Client: One aspartate stands out on this target, a RecA/RadA recombinase from Enterobacterales: it sits in a loop, paired with both an arginine and a lysine of my nanobody.

The target is: MAKNFVQDGNTIAITATTDITSGSPVIVGDLVAVAITDIASGRTGDGFVSGVFQLPKLAADVIPAGKKVFIKDDVVQLVATDAVAAGYAWEAAAKDVTVIAVKLNG

The starting nanobody is: EVQLVESGGGLVQPGGSLTLSCAASGFIYSFSLTAWYRQAPGKKRELVAGIYRKGTTYYMDSVKGRFTISRDNAKNSVYLQMNSLRAEDTAVYYCAAITSSFELREYWGQGTLVTVSS

Folding the sequences together gives this model.
């Protein structure tokens, strides 16, 4: 019996400091979550921390499938500087493509 | 439902300027990206400029320094200031927006024609 079991780890609580739109990426410490619902500032909602999600991508980046990717300012990018690791590209995305599927947090 | 309406296209001489406007029904703050695309006859549609929800901008190489994208959240509008226009900028310009919802929908305007000619 694993008495220390809490949950499957697919979701995390998010306390919003600004209004959050459902489907938006949200940083929780070192994790990238995707908000399940709209979450008003000062309220707590839930976000997915696993799964594959289409997210906005820096148009200039050329991202091969399986590449480690990062989020800065709610946008997926290749460069890690001042960004949070988001997981891995689930598909390739060429230059000028504005969205990419990302497998969250590995 | 979200609708995008472009305006500001027209005939302009080389070296001239135009400002394109894109008015959205609803708040553009809910969009992850609002962008201008263009399509010239016989060519593929290309991404010209974009503005992401938190303000990061993108420009295609051939328009950098000549075009500026901006946003007015109070008016639900995005603008493309086009300066130093050239013949190769002649195209139908489309406003497009991508939502941040789970649907991740793309919305497109009907387009506005820009002609750069003597």

Consultant: That is target Asp74, numbering sequentially along each chain rather than by an antibody scheme. Every structure here, and every gain, loss or tie, is a computational estimate rather than a measurement. Each step alters the best binder so far, the incumbent.

Client: The first step puts tryptophan in place of Tyr52, in CDR2. The tyrosine hydrogen-bonds to the target backbone at Lys57 and Ala59 and lies against Lys57, Leu58 and Val75. True or false: variant and incumbent bind about equally?

Consultant: False; the variant is predicted to bind worse. Tryptophan touches target Val75 and Thr98 but loses the backbone bonds, probably for want of tyrosine's hydroxyl.

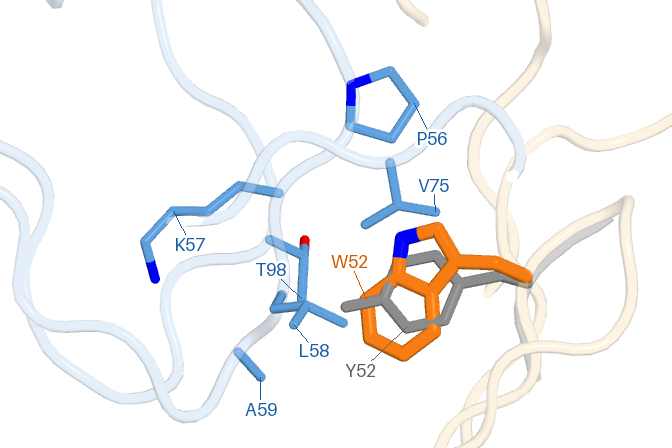
Tryptophan (orange) in place of Tyr52 (gray), with target Lys57, Ala59, Val75 and Thr98 (blue). Here and below, any dashes link polar atoms that lie close in one sampled model; a bond that most other predictions lack is treated as absent in the text.

Client: I'm considering ordering tyrosine in place of Leu33, which touches target Thr98 from CDR1, with serine in place of Arg53, which salt-bridges target Asp74 from CDR2. Better or worse?

Consultant: Worse; predicted binding drops. Tyrosine still meets Thr98, but serine only grazes target Asp73 and Asp74. Binder Thr56 gains a hydrogen bond to Asp73, while binder Asp61 loses its salt bridge to target Lys95. Lost charge pairing may be responsible, though neither substitution is isolated.

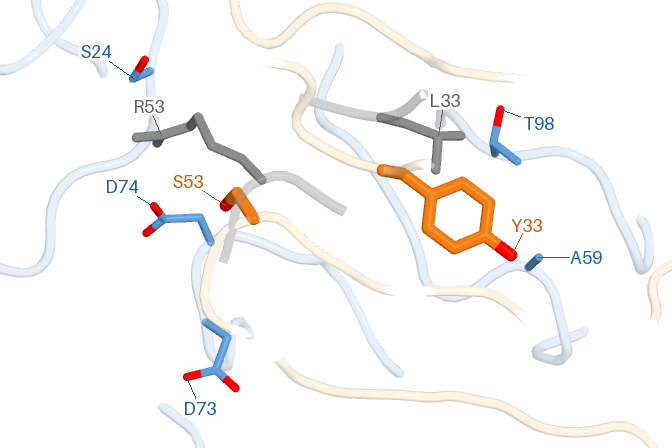
Tyrosine in place of Leu33 and serine in place of Arg53, with target Asp73, Asp74 and Thr98.

Client: Would phenylalanine in place of Tyr52, the residue bonded to the target backbone, compromise the hold?

Consultant: Yes, severely, by prediction. No reliable bound arrangement emerges. Only the hydroxyl is removed, which suggests its hydrogen bonds anchor CDR2.

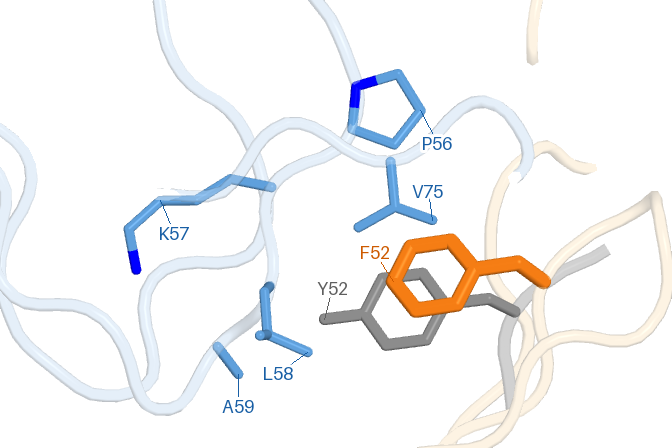
Phenylalanine in place of Tyr52, with target Lys57, Leu58, Ala59 and Val75.

Client: Take valine in place of Tyr52 and histidine in place of Arg53, the partners of the target's backbone and Asp74. Is this predicted to be the better binder?

Consultant: No, predicted far worse, with no dependable placement. Valine lacks the ring and hydroxyl, and histidine is mostly uncharged, so either could contribute.

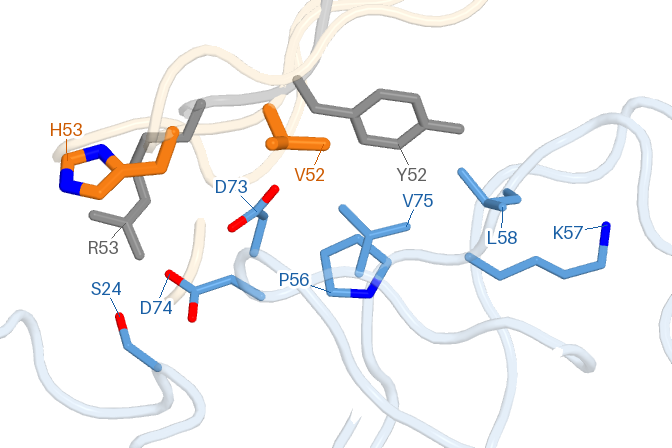
Valine in place of Tyr52 and histidine in place of Arg53, with target Lys57, Asp74 and Val75.

Client: CDR2's Tyr58 rests on target Ala59 and Ala60 and hydrogen-bonds to Asp96. Is binding gained or reduced with lysine in place of Tyr58, plus tyrosine in place of the salt-bridging Arg53?

Consultant: Greatly reduced, in the prediction. The complex is too uncertain to read contacts from. Giving up both Tyr58's packing and Arg53's charge is a plausible cause.

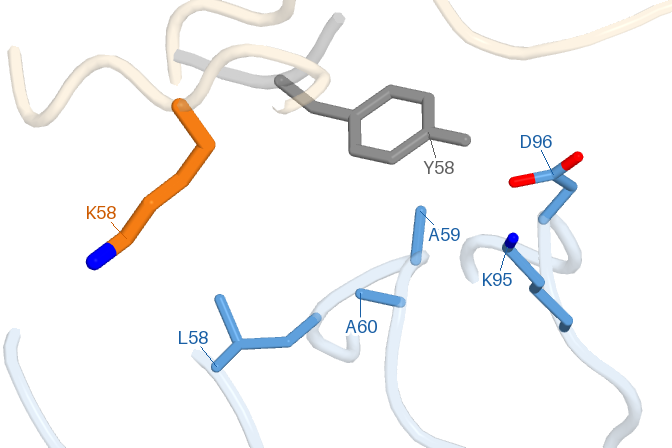
Lysine in place of Tyr58, with target Ala59, Ala60 and Asp96.

Client: CDR3's Ser101 just brushes target Ser22 and Gly23. Is histidine in place of Ser101 beneficial, detrimental or neutral?

Consultant: Neutral, as computed, so the incumbent stays. Histidine reaches target Thr21, but binder Phe102 loses contact with target Gly23 and Val34, and binder Lys54 stops packing against target Asp74. These changes may cancel.

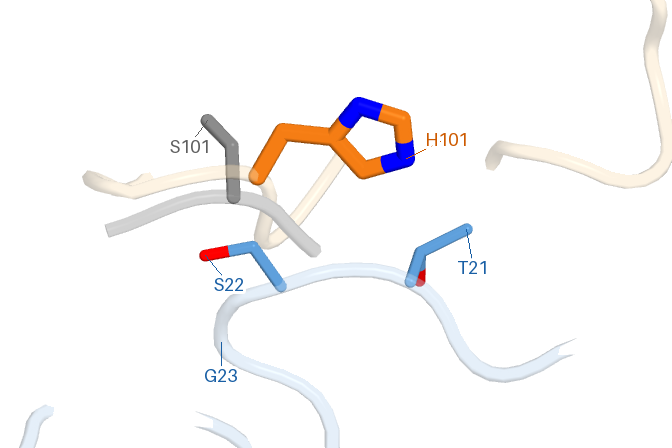
Histidine in place of Ser101, with target Thr21, Ser22 and Gly23.

Client: Next is leucine in place of Ile98, a CDR3 residue that hardly reaches target Thr98 and Val99. Is it true that binding stays about equal?

Consultant: False; the variant is predicted to bind far better and becomes the incumbent. Leucine settles against Val99, although binder Lys54 loses its packing against target Asp74. Moving the side chain's branch outward probably fits the nonpolar valine better.

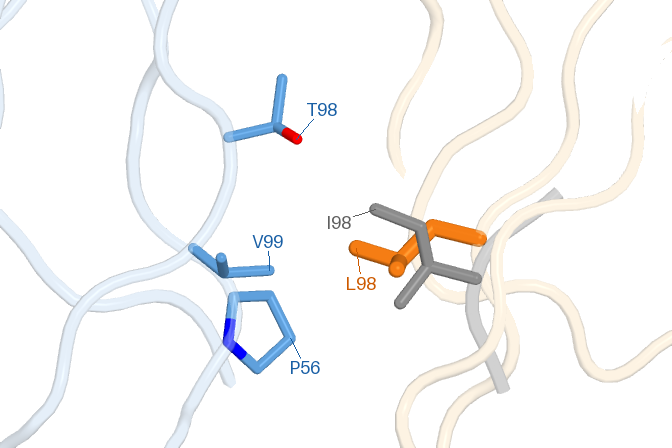
Leucine in place of Ile98, with target Pro56, Thr98 and Val99.

Client: Should I order histidine in place of Tyr58 with isoleucine in place of Leu104? The tyrosine meets target Ala59, Ala60 and Asp96; the CDR3 leucine now touches target Gln54, Leu55, Pro56 and Val99.

Consultant: Expected binding is worse. Histidine keeps tyrosine's contacts, while isoleucine loses Leu55 and Pro56. That lost packing may matter, but the smaller ring could also contribute.

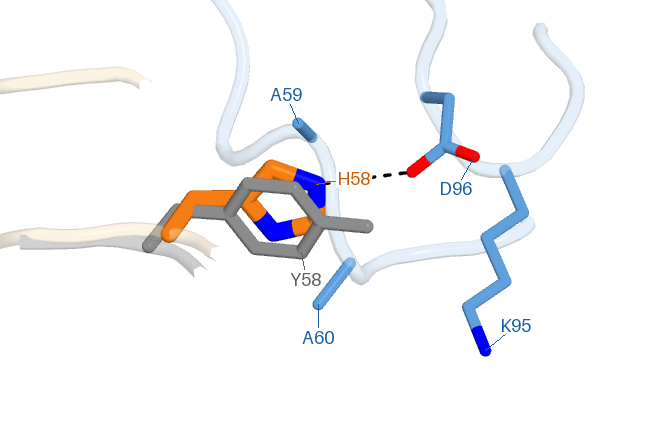
Histidine in place of Tyr58, with target Ala59, Ala60 and Asp96.

Client: Would glycine in place of Tyr58, over those same target alanines and Asp96, loosen the hold?

Consultant: Yes, the modelled hold weakens sharply. Glycine makes no lasting contact, and binder Lys54's renewed packing against target Asp74 doesn't compensate. The ring's packing and hydrogen bond are probably both missed.

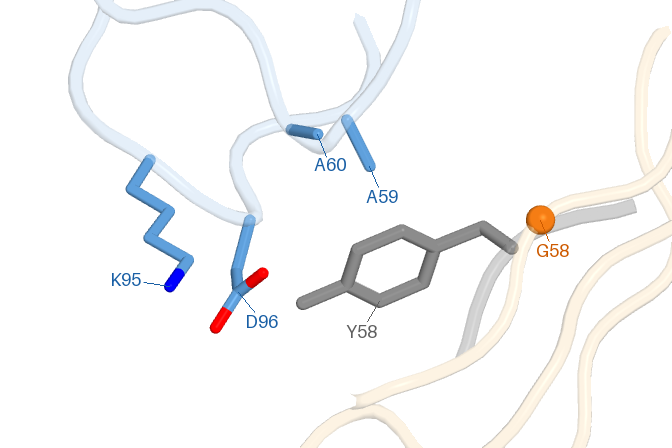
Glycine in place of Tyr58, with target Ala59, Ala60 and Asp96.

Client: Consider lysine in place of Leu33, which touches target Thr98, and valine in place of Leu104, which covers target Gln54 through Pro56 and Val99. Is that the better binder?

Consultant: No, predicted far worse, without a trustworthy bound position. Lysine may bury a charge and valine may fall short of the target strand; their effects can't be separated.

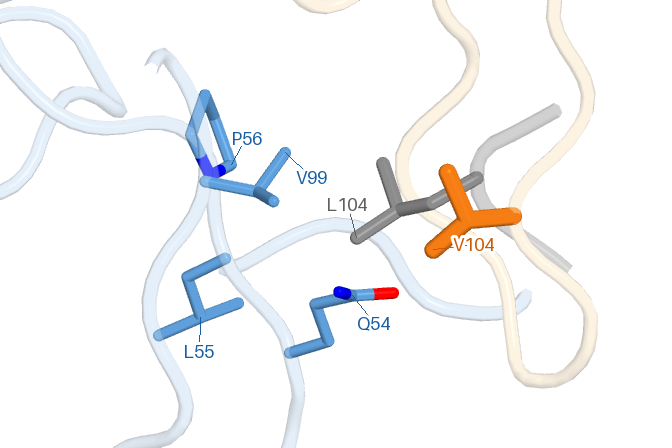
Valine in place of Leu104, with target Gln54, Leu55, Pro56 and Val99.

Client: Is binding gained or reduced with asparagine in place of Tyr58, the partner of target Ala59, Ala60 and Asp96?

Consultant: Predicted binding is greatly reduced. Asparagine touches Ala60 and hydrogen-bonds to its backbone, and binder Lys54 regains packing against target Asp74. But Ala59 and Asp96 are lost, suggesting that a short polar group cannot replace the ring's reach.

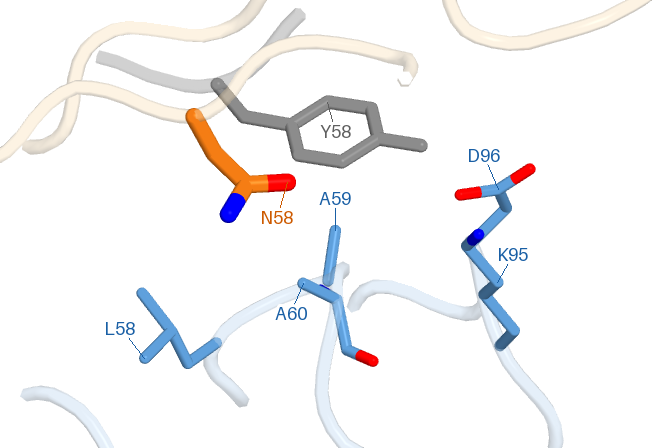
Asparagine in place of Tyr58, with target Ala59, Ala60 and Asp96.

Client: Choose a label for histidine in place of Tyr52, which bonds to the backbone of target Lys57 and Ala59: beneficial, detrimental or neutral?

Consultant: Strongly detrimental, as modelled, leaving the binder's position uncertain. Histidine can hydrogen-bond, but is probably too short to reach where tyrosine's hydroxyl sits.

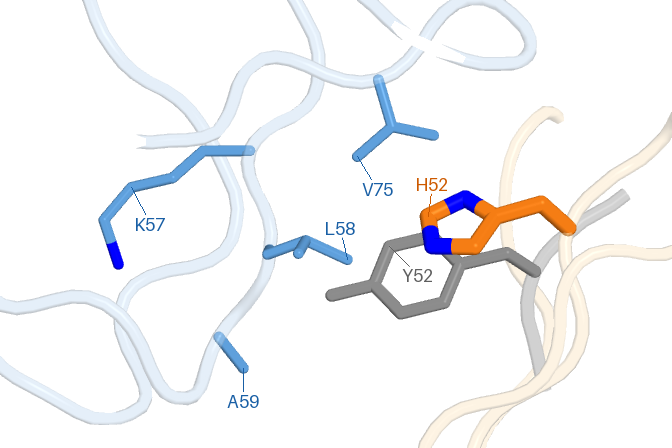
Histidine in place of Tyr52, with target Lys57, Leu58, Ala59 and Val75.

Client: CDR3's Ser100 skims target Thr21 through Ser24. True or false: aspartate in place of Ser100 leaves binding about equal?

Consultant: False; computed binding is far worse. Aspartate skims the same residues, and binder Phe102 loses target Ile36. The contacts hardly explain so large a drop; partly shielding a charge from water might.

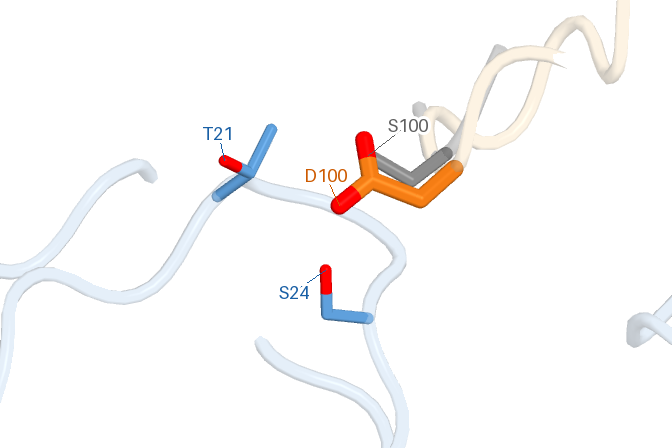
Aspartate in place of Ser100, with target Thr21 and Ser24.

Client: I could order arginine in place of Ser30 with glycine in place of Ser101. The former serine, in CDR1, has no stable target contact; the latter brushes target Ser22 and Gly23. Better or worse?

Consultant: Better; predicted binding improves, and both substitutions join the incumbent. Arginine finds no steady partner and glycine brushes the same residues, so contacts don't explain it. Long-range attraction or an easier CDR3 turn might, but neither substitution can be credited alone.

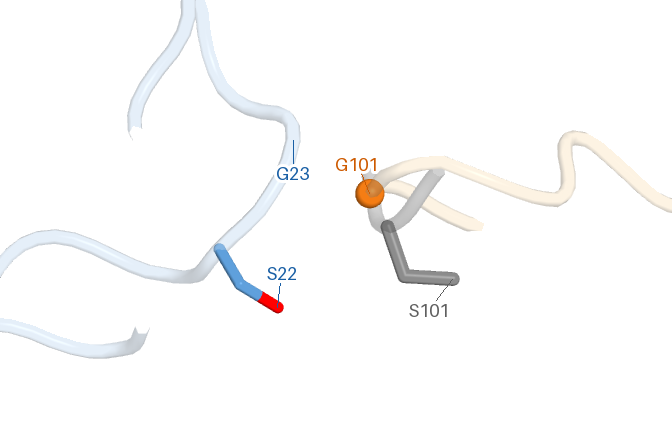
Glycine in place of Ser101, with target Ser22 and Gly23.

Client: CDR2's Lys54 lies against target Asp73 and Asp74, salt-bridging the latter. Would arginine in place of Lys54 compromise the hold?

Consultant: Unlikely; the predicted hold is about the same, and the incumbent stays. Arginine loses packing against Asp74 but keeps the salt bridge and the Asp73 contact, so charge seems more important than shape.

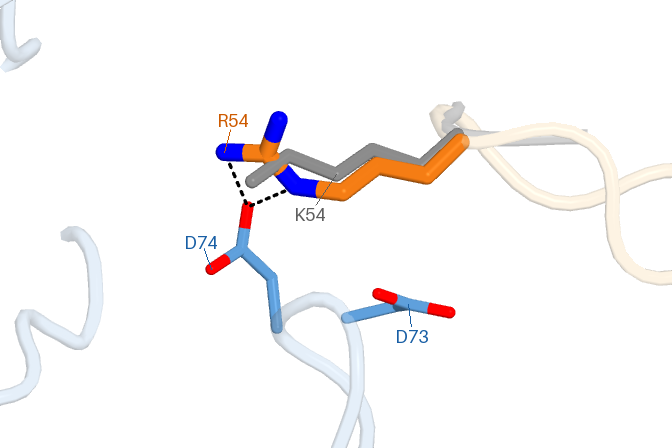
Arginine in place of Lys54, with target Asp73 and Asp74.

Client: Does lysine in place of Leu98, which rests against target Val99, make the better binder?

Consultant: No, predicted worse. Lysine hydrogen-bonds to target Thr98 but gives up the Val99 packing, and binder Leu104 loses target Leu55. A polar bond apparently doesn't repay the lost nonpolar fit.

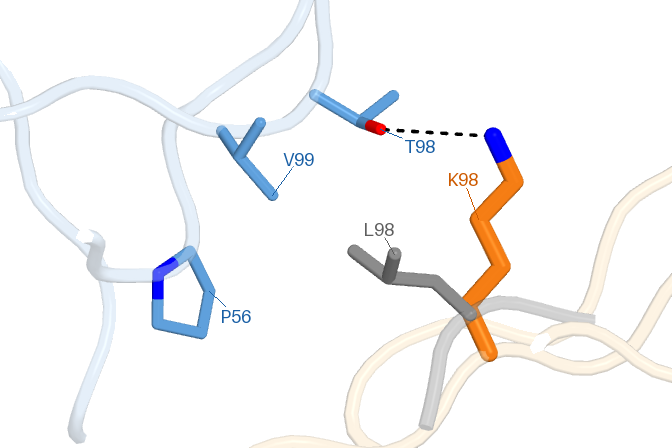
Lysine in place of Leu98, with target Pro56, Thr98 and Val99.

Client: Which design comes out best overall?

Consultant: The one with arginine in place of Ser30, leucine in place of Ile98 and glycine in place of Ser101. It is predicted to bind far better than the start, with a confidently modelled interface.

Its sequence is: EVQLVESGGGLVQPGGSLTLSCAASGFIYRFSLTAWYRQAPGKKRELVAGIYRKGTTYYMDSVKGRFTISRDNAKNSVYLQMNSLRAEDTAVYYCAALTSGFELREYWGQGTLVTVSS

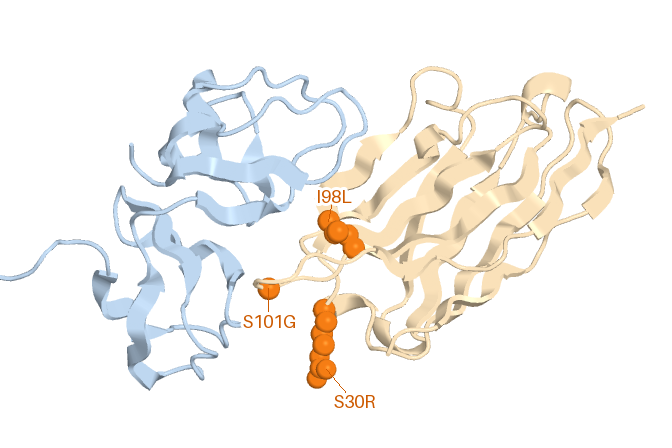
The whole final complex, target pale blue and binder pale orange, with side chains that differ from the start as orange spheres.

Client: What does this target want from a binder?

Consultant: In CDR2, the predictions favor Tyr52, bonding to the backbone of target Lys57 and Ala59, and Tyr58, spanning target Ala59, Ala60 and Asp96. They also favor positive charge facing target Asp74: lysine or arginine at binder position 54, and probably Arg53, which is never changed alone.

In CDR3, they favor well-fitted nonpolar side chains: Leu98 against target Val99 and, less certainly, Leu104 along target Gln54 and Leu55. Binder Phe102, never varied, occupies a hydrophobic patch including target Val34, Ile36, Phe48 and Phe53. Binder Arg30 and Gly101 are favored as a pair. The predictions argue against replacing either CDR2 tyrosine, and against aspartate at binder position 100 or lysine at 98.